# Side-chain swaps in a minibinder against a CdiI immunity protein

The target is a CdiI immunity protein domain-containing protein from Bacillaceae: MNDRDYIYEKLSDFLGGTFHQAMETQEKALHEFIEEAHKICIENTINYITAFLNSNLSTEKKEEFIEYYTDIYFPALKLAPLEWLEQTGETLKQALKNT

The starting design is a 68-residue minibinder: MEEFVRIVERQVEKGNSVYALIQIARYFARRYGREAKVEFVRIAIAILEARGYSDEELRELRELGRSR

The two are predicted to dock like this:
Amino acid sequence: MNDRDYIYEKLSDFLGGTFHQAMETQEKALHEFIEEAHKICIENTINYITAFLNSNLSTEKKEEFIEYYTDIYFPALKLAPLEWLEQTGETLKQALKNT
Amino acid sequence: MEEFVRIVERQVEKGNSVYALIQIARYFARRYGREAKVEFVRIAIAILEARGYSDEELRELRELGRSR
Repeated sequence: MNDRDYIYEKLSDFLGGTFHQAMETQEKALHEFIEEAHKICIENTINYITAFLNSNLSTEKKEEFIEYYTDIYFPALKLAPLEWLEQTGETLKQALKNT
Repeated sequence: MEEFVRIVERQVEKGNSVYALIQIARYFARRYGREAKVEFVRIAIAILEARGYSDEELRELRELGRSR
């Protein structure tokens, strides 16, 4: 398995397990992940997001990935899926600084 | 319950690992208590066994369903 496949696998698990069909809101789901996860898990998740955002995939493919693996309804958020993931990564980085 | 089945099937459809189901089970434990977690895990195991998942693949999920 190459490094790209590993990153996609880890990122898809994070997205699907956190932003799932039974979540209340994506904001609440993210804050619960931050409260529950070990610091190392948060660090790794930031790295997976960063590697994904810097990958050679087109914007369209990146947004398809994010939409496929989350159960977020992006039209209601008024954010493009890619903008949302960038903000999520920033929120995780800020969470580490406050610990 | 019908919602639990749809949630498990959605994760299988995505091709996600059992790890994603463990996260969701922990979510149910936090929101609705241990009994909801146990029921979700029971349903998840039943579906995954029918799909041919091995005992090793299901080990951590079974442990979660038995924990306090």

The target's site includes a helical stretch from Ser12 to Gly17, a loop from His20 to Glu24, an acidic patch around Glu32 and Glu36, and the segment from Tyr68 to Asp71. The binder faces it with its first two helices and their connecting loop. All structures and binding changes here are computed predictions, with nothing measured at the bench. Each mutant is made from, and compared with, the best design so far, called the parent.

Mutant 1 swaps glutamate 3 to glutamine in helix 1, where the glutamate has no steady target contact. The swap is predicted to be neutral, and the parent stays. Gln3 only grazes target Ala22, so this charge seems to matter little.

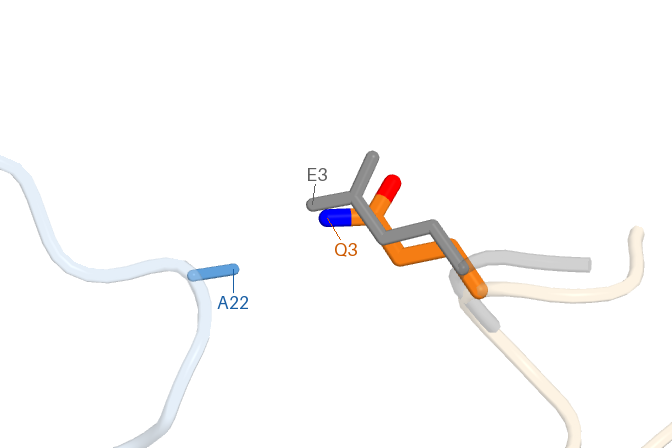
Glutamate 3 to glutamine near target Ala22, with the old side chain gray, the new one orange and the target blue. Each close-up shows one of several predicted models, with close polar atoms joined by dashes; a bond that most other predictions lack is treated as absent in the text.

Mutant 2 changes arginine 6 to lysine, at a helix 1 position that brushes target Gln21. Predicted affinity is about the same, and the swap is dropped. Lysine keeps both the positive charge and the glancing contact.

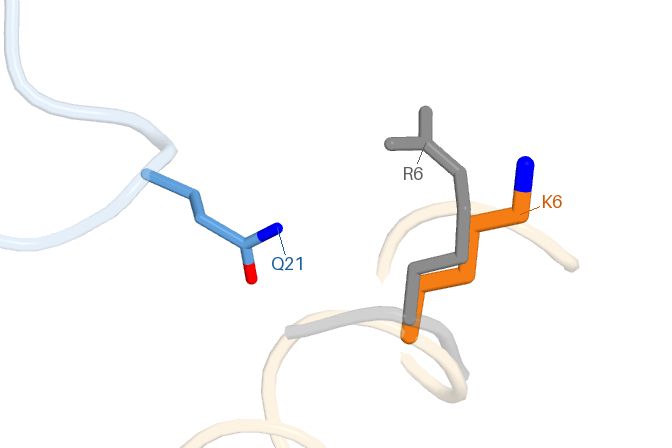
Arginine 6 to lysine, beside target Gln21.

Mutant 3 swaps isoleucine 24 to asparagine in helix 2, where the isoleucine rests against target His20. The mutant is predicted to bind far more weakly and is discarded. It has no reliable modelled placement, but a polar amide probably cannot reproduce isoleucine's hydrophobic fit.

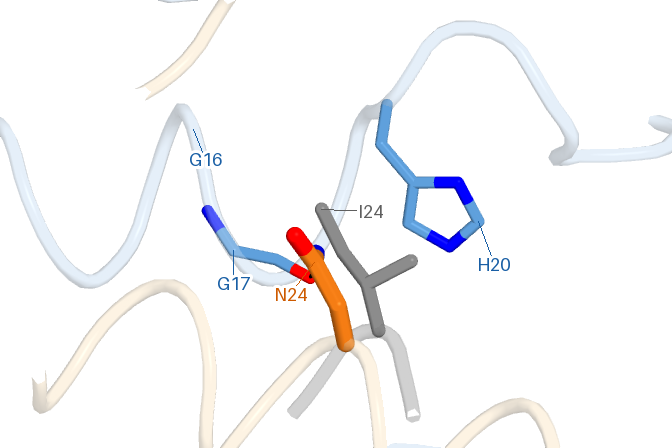
Isoleucine 24 to asparagine, with target Gly16, Gly17 and His20.

Mutant 4 changes serine 17 to histidine. This loop serine hydrogen-bonds to target Asp13 through both backbone and side chain. Predicted affinity is lower, so serine stays. The new contacts are uncertain, though a ring may be unable to match the small hydroxyl's bonding geometry.

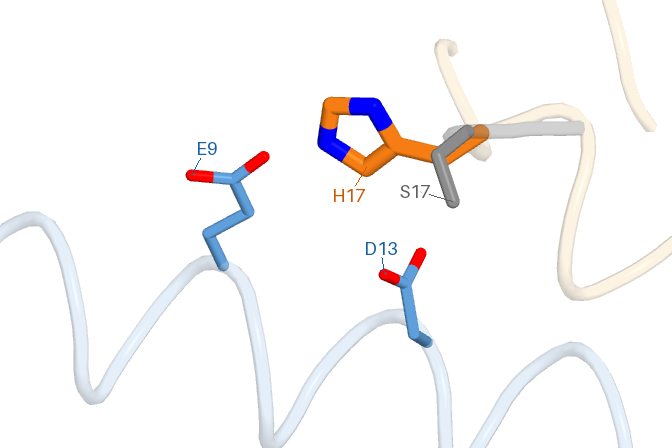
Serine 17 to histidine, with target Glu9 and Asp13.

Mutant 5 swaps serine 17 to tyrosine, again replacing a partner of target Asp13. This is predicted to be strongly deleterious and is not kept. No dependable pose emerges. Tyrosine has a hydroxyl too, but probably holds it too far from the backbone to stand in for serine.

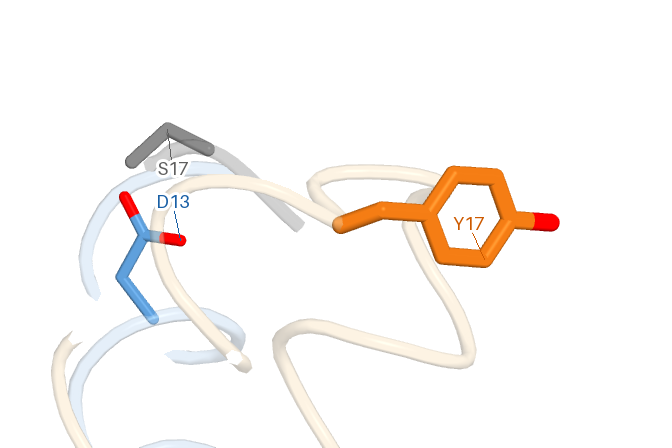
Serine 17 to tyrosine, laid onto the parent's pose beside target Asp13.

Mutant 6 changes asparagine 16 to tyrosine in the same loop. The asparagine hydrogen-bonds to the backbone and side chain of target Ser12. Predicted affinity is much lower, and the parent stands. The binder's placement becomes uncertain, plausibly because a bulky ring cannot supply the compact amide's bonds.

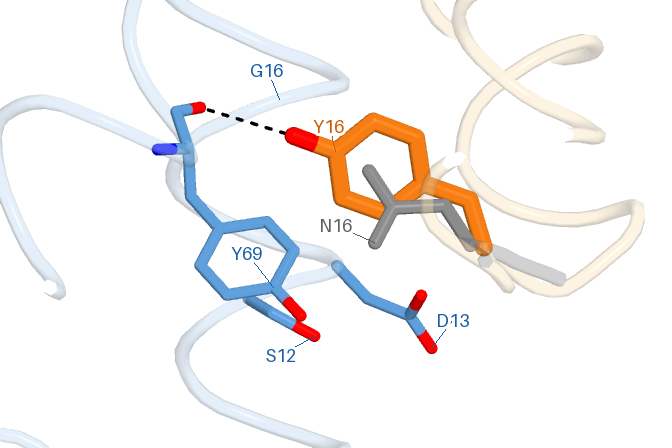
Asparagine 16 to tyrosine, with target Ser12, Asp13, Gly16 and Tyr69.

Mutant 7 swaps tyrosine 27 to aspartate in helix 2. The tyrosine lies against target His20, Ala22 and Met23 and hydrogen-bonds to the Ala22 backbone. The swap is predicted to be neutral and is not adopted. Asp27 hydrogen-bonds to His20 but sits near the like-charged target Glu32. Binder Phe28 gains contact with His20 and binder Asn16 with target Tyr69, while binder Arg31 trades its salt bridge with target Glu24 for a bond to the Ala22 backbone. These rearrangements may offset the missing ring.

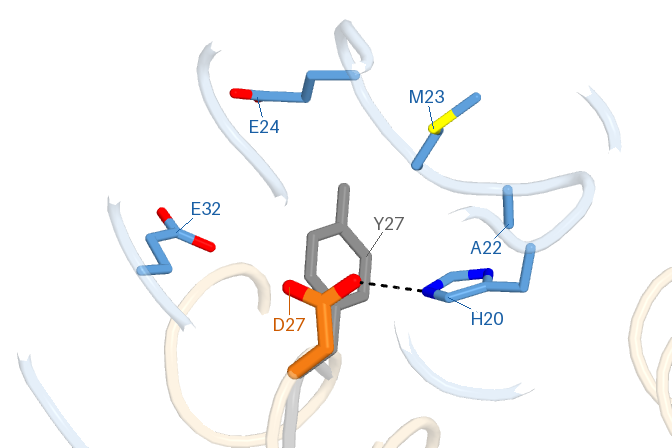
Tyrosine 27 to aspartate, with target His20, Ala22, Met23, Glu24 and Glu32.

Mutant 8 changes tyrosine 19 to phenylalanine in helix 2, where the tyrosine leans on target Asp13. Predicted affinity is essentially unchanged, so tyrosine remains. Phe19 only skims Asp13, suggesting that neither the hydroxyl nor the closer contact contributes much.

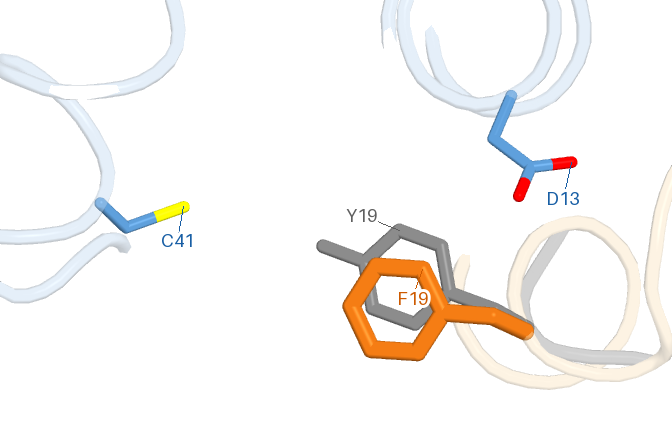
Tyrosine 19 to phenylalanine, with target Asp13 and Cys41.

Mutant 9 swaps tyrosine 27 to phenylalanine, removing the hydroxyl from the ring that meets target His20, Ala22 and Met23. This mutant is predicted to bind more tightly and becomes the parent. Phe27 keeps that packing without the hydrogen bond to Ala22, and binder Asn16 gains contact with target Asp13. The hydroxyl's bond may not have repaid the cost of taking it out of water.

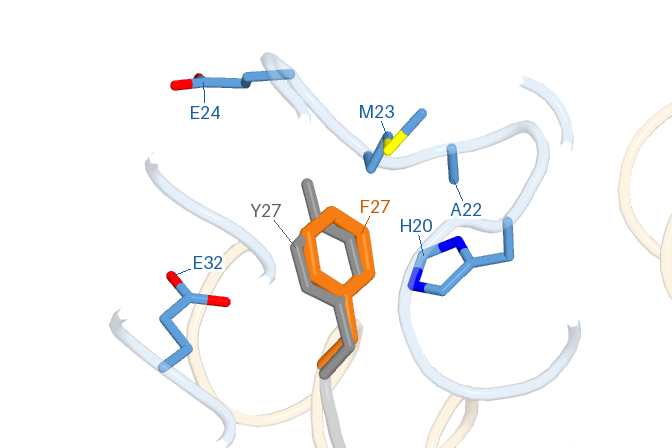
Tyrosine 27 to phenylalanine, with target His20, Ala22, Met23, Glu24 and Glu32.

Mutant 10 changes isoleucine 24 to glutamine. In the new parent, the isoleucine sits against target Gly17 and His20. Predicted affinity is far lower, and the swap is rejected. The complex cannot be modelled with confidence, but a longer, polar side chain likely suits this close fit poorly.

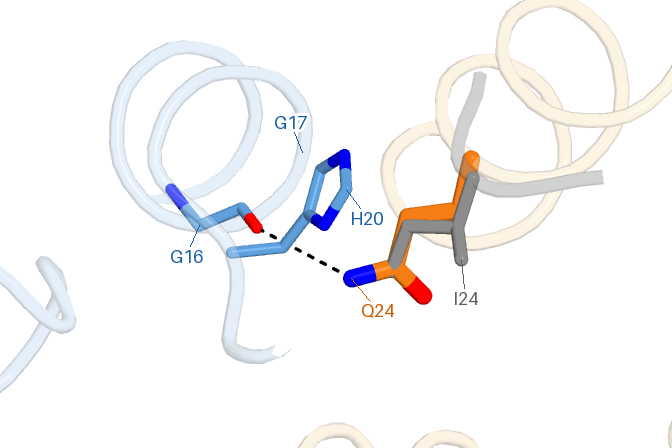
Isoleucine 24 to glutamine, with target Gly16, Gly17 and His20.

Mutant 11 swaps isoleucine 24 to leucine, exchanging the side chain on target Gly17 and His20 for its isomer. The swap is predicted to be severely deleterious, so isoleucine stays. Again there is no trustworthy pose. Since leucine is similarly hydrophobic but branches farther from the backbone, this position appears to depend on shape.

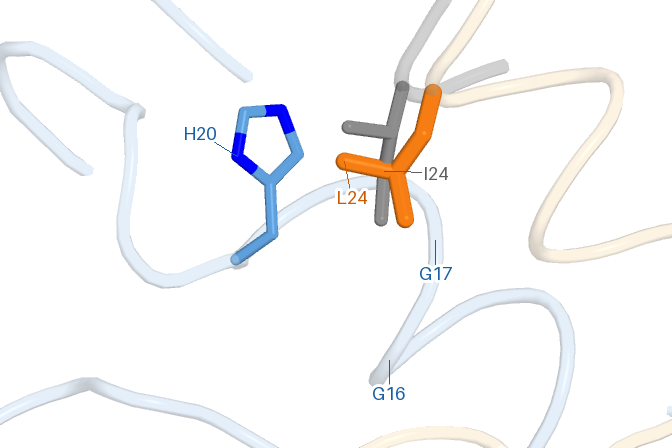
Isoleucine 24 to leucine, with target Gly16, Gly17 and His20.

Mutant 12 changes alanine 20 to arginine in helix 2, where the methyl group lightly touches target Asp13 and Gly17. The mutant is predicted to bind much more weakly and is set aside. Its contacts are unresolved. Arginine could in principle pair with Asp13, but there is probably no room for it between the helices.

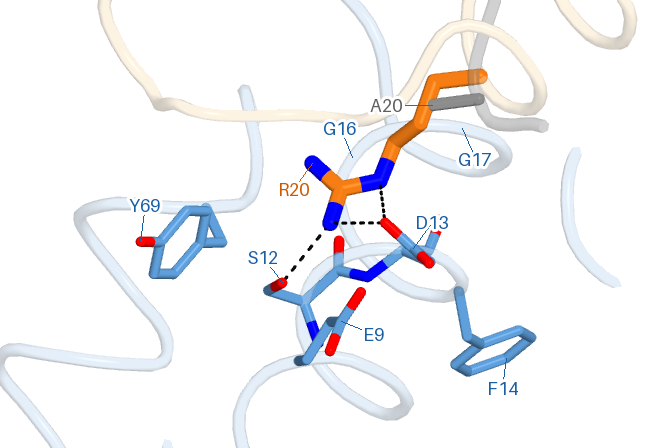
Alanine 20 to arginine, with target residues including Asp13, Gly16 and Gly17.

Mutant 13 swaps phenylalanine 27 to arginine, replacing the ring on target His20, Ala22 and Met23. Predicted affinity is sharply lower, and the parent is retained. No convincing pose is found. Despite the acidic residues nearby, a long, flexible cation seems a poor substitute for the ring.

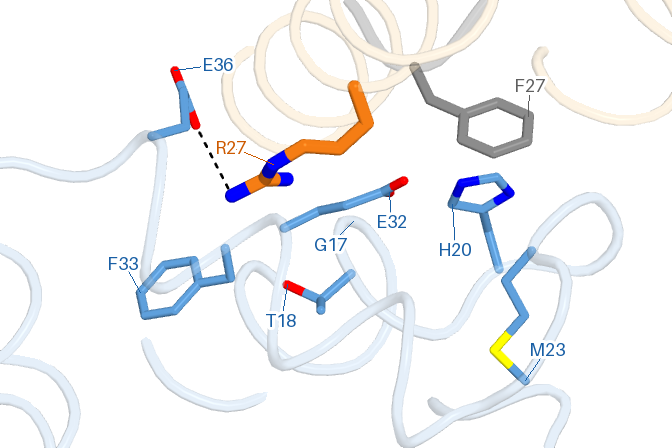
Phenylalanine 27 to arginine, with target residues including His20, Met23, Glu32 and Glu36.

Mutant 14 changes arginine 10 to glycine in helix 1. On the target, this arginine lies along Gln21, hydrogen-bonds to the Tyr68 backbone and forms a salt bridge with Asp71. The swap is predicted to be deleterious and is dropped. Gly10 makes no lasting contact, and binder Asn16 shifts its packing from target Asp13 to Tyr69. The lost interactions are the likely cause, and glycine may also loosen the helix.

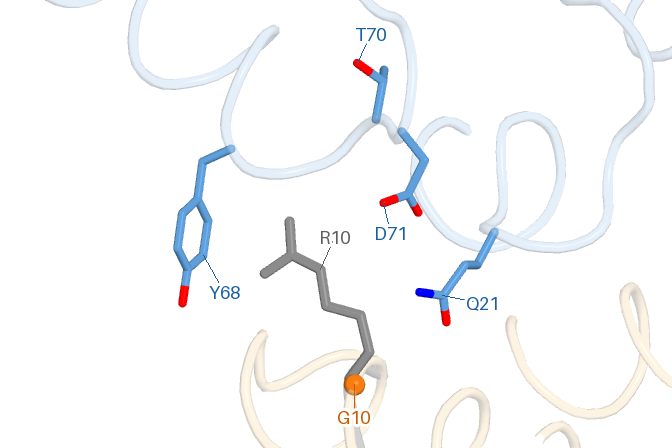
Arginine 10 to glycine, with target Gln21, Tyr68, Thr70 and Asp71.

Mutant 15 swaps phenylalanine 27 to methionine, at the contact with target His20, Ala22 and Met23. Predicted affinity is lower, so phenylalanine stays. Met27 only brushes target His20, Ala22 and Glu32. Binder Arg31 gains a bond to the Ala22 backbone, but binder Phe28 loses its packing there and binder Arg10 loses its bond to target Tyr68. A flexible chain apparently covers this surface less well than a flat ring.

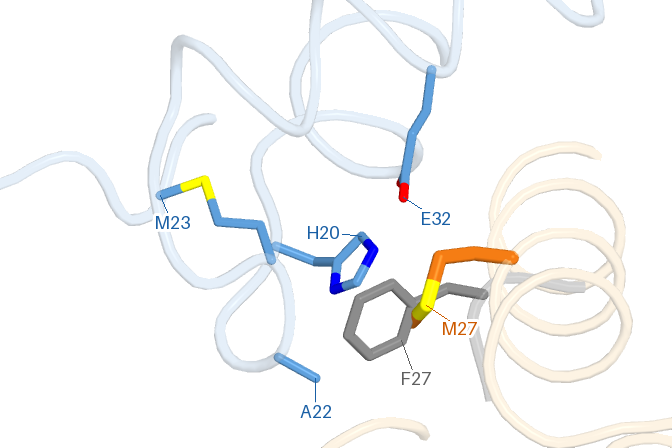
Phenylalanine 27 to methionine, with target His20, Ala22, Met23 and Glu32.

Mutant 16 changes glutamine 23 to valine in helix 2, where the glutamine rests on target Gly17. The mutant is predicted to bind more weakly and is not kept. Val23 still meets Gly17, but binder Gln11 and Asn16 lose their packing against target Gly16 and Asp13, respectively. Valine's branch near the backbone may disturb how the helices meet.

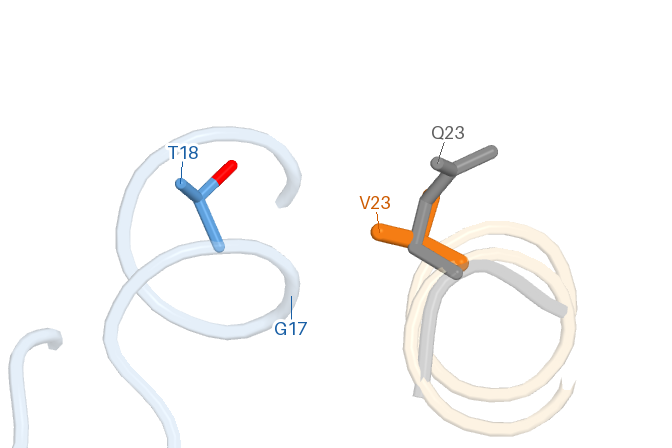
Glutamine 23 to valine, with target Gly17 and Thr18.

Mutant 17 swaps glutamine 23 to proline, at the same contact with target Gly17. The swap is predicted to be beneficial and joins Phe27 in the parent. Pro23 keeps the contact, while binder Ala20 takes over from Tyr19 in packing against target Asp13. Proline often disrupts helices, but here its compact ring may let helix 2 settle closer to the target.

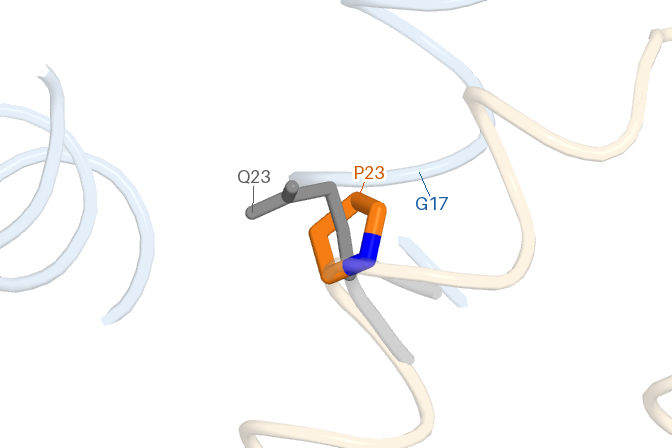
Glutamine 23 to proline, beside target Gly17.

Mutant 18 changes leucine 64 to phenylalanine in helix 4, where the leucine makes no regular target contact. Predicted affinity is higher, and this mutant becomes the parent. Phe64 also stays clear of the target. Elsewhere, binder Tyr19 returns to target Asp13, binder Arg26 meets target Glu36, and binder Arg30 loses its salt bridge with target Glu32. These contacts do not clearly explain the gain, though altered packing within the binder might.

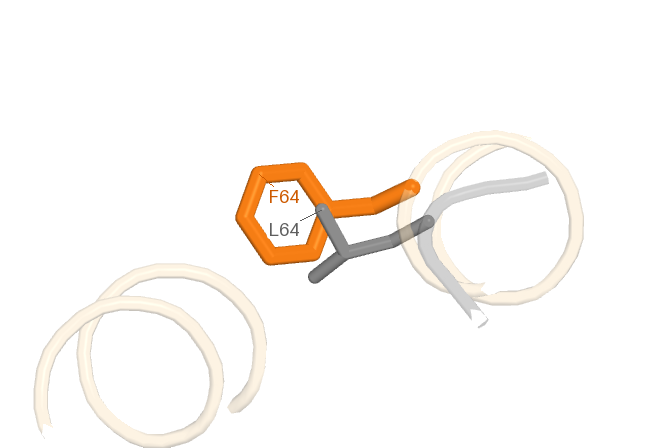
Leucine 64 to phenylalanine, with no target residue near enough to draw.

The best design carries Pro23, Phe27 and Phe64. Its interface is confidently modelled, and it is predicted to bind far more tightly than the starting design.

Its sequence is: MEEFVRIVERQVEKGNSVYALIPIARFFARRYGREAKVEFVRIAIAILEARGYSDEELRELREFGRSR

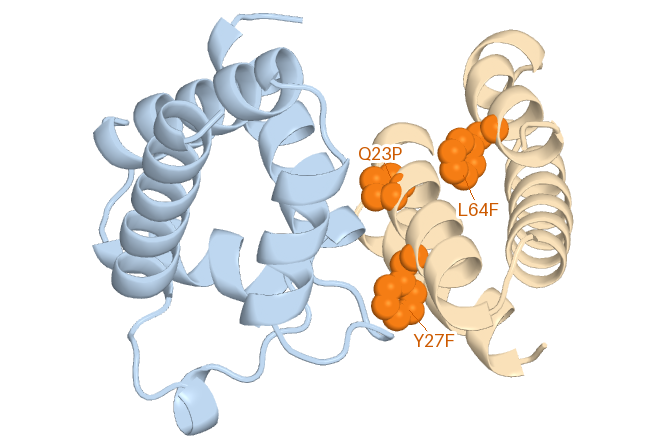
The final complex, with the target pale blue, the binder pale orange and the side chains changed from the start as orange spheres.

Against this target, the predictions favor a close-fitting helix 2 over target Asp13, Gly17 and His20. On the binder, that means a small alanine at 20, proline over glutamine or valine at 23, and isoleucine at 24, where even leucine is costly. At 27, phenylalanine is the best residue tried against target His20, Ala22 and Met23. Phenylalanine is also favored at 64, away from the interface.

Around this center, the predictions favor compact hydrogen-bonding side chains at binder positions 16 and 17, facing target Ser12 and Asp13, and arginine at 10, reaching target Asp71. Binder Arg30 and Arg31 pair with the target's glutamates in the model, although no swap tests them. Conservative swaps at 3, 6 and 19 make little predicted difference. The choices disfavored are bulky residues at 16, 17 and 20, polar or differently branched ones at 24, long flexible ones at 27, and glycine at 10.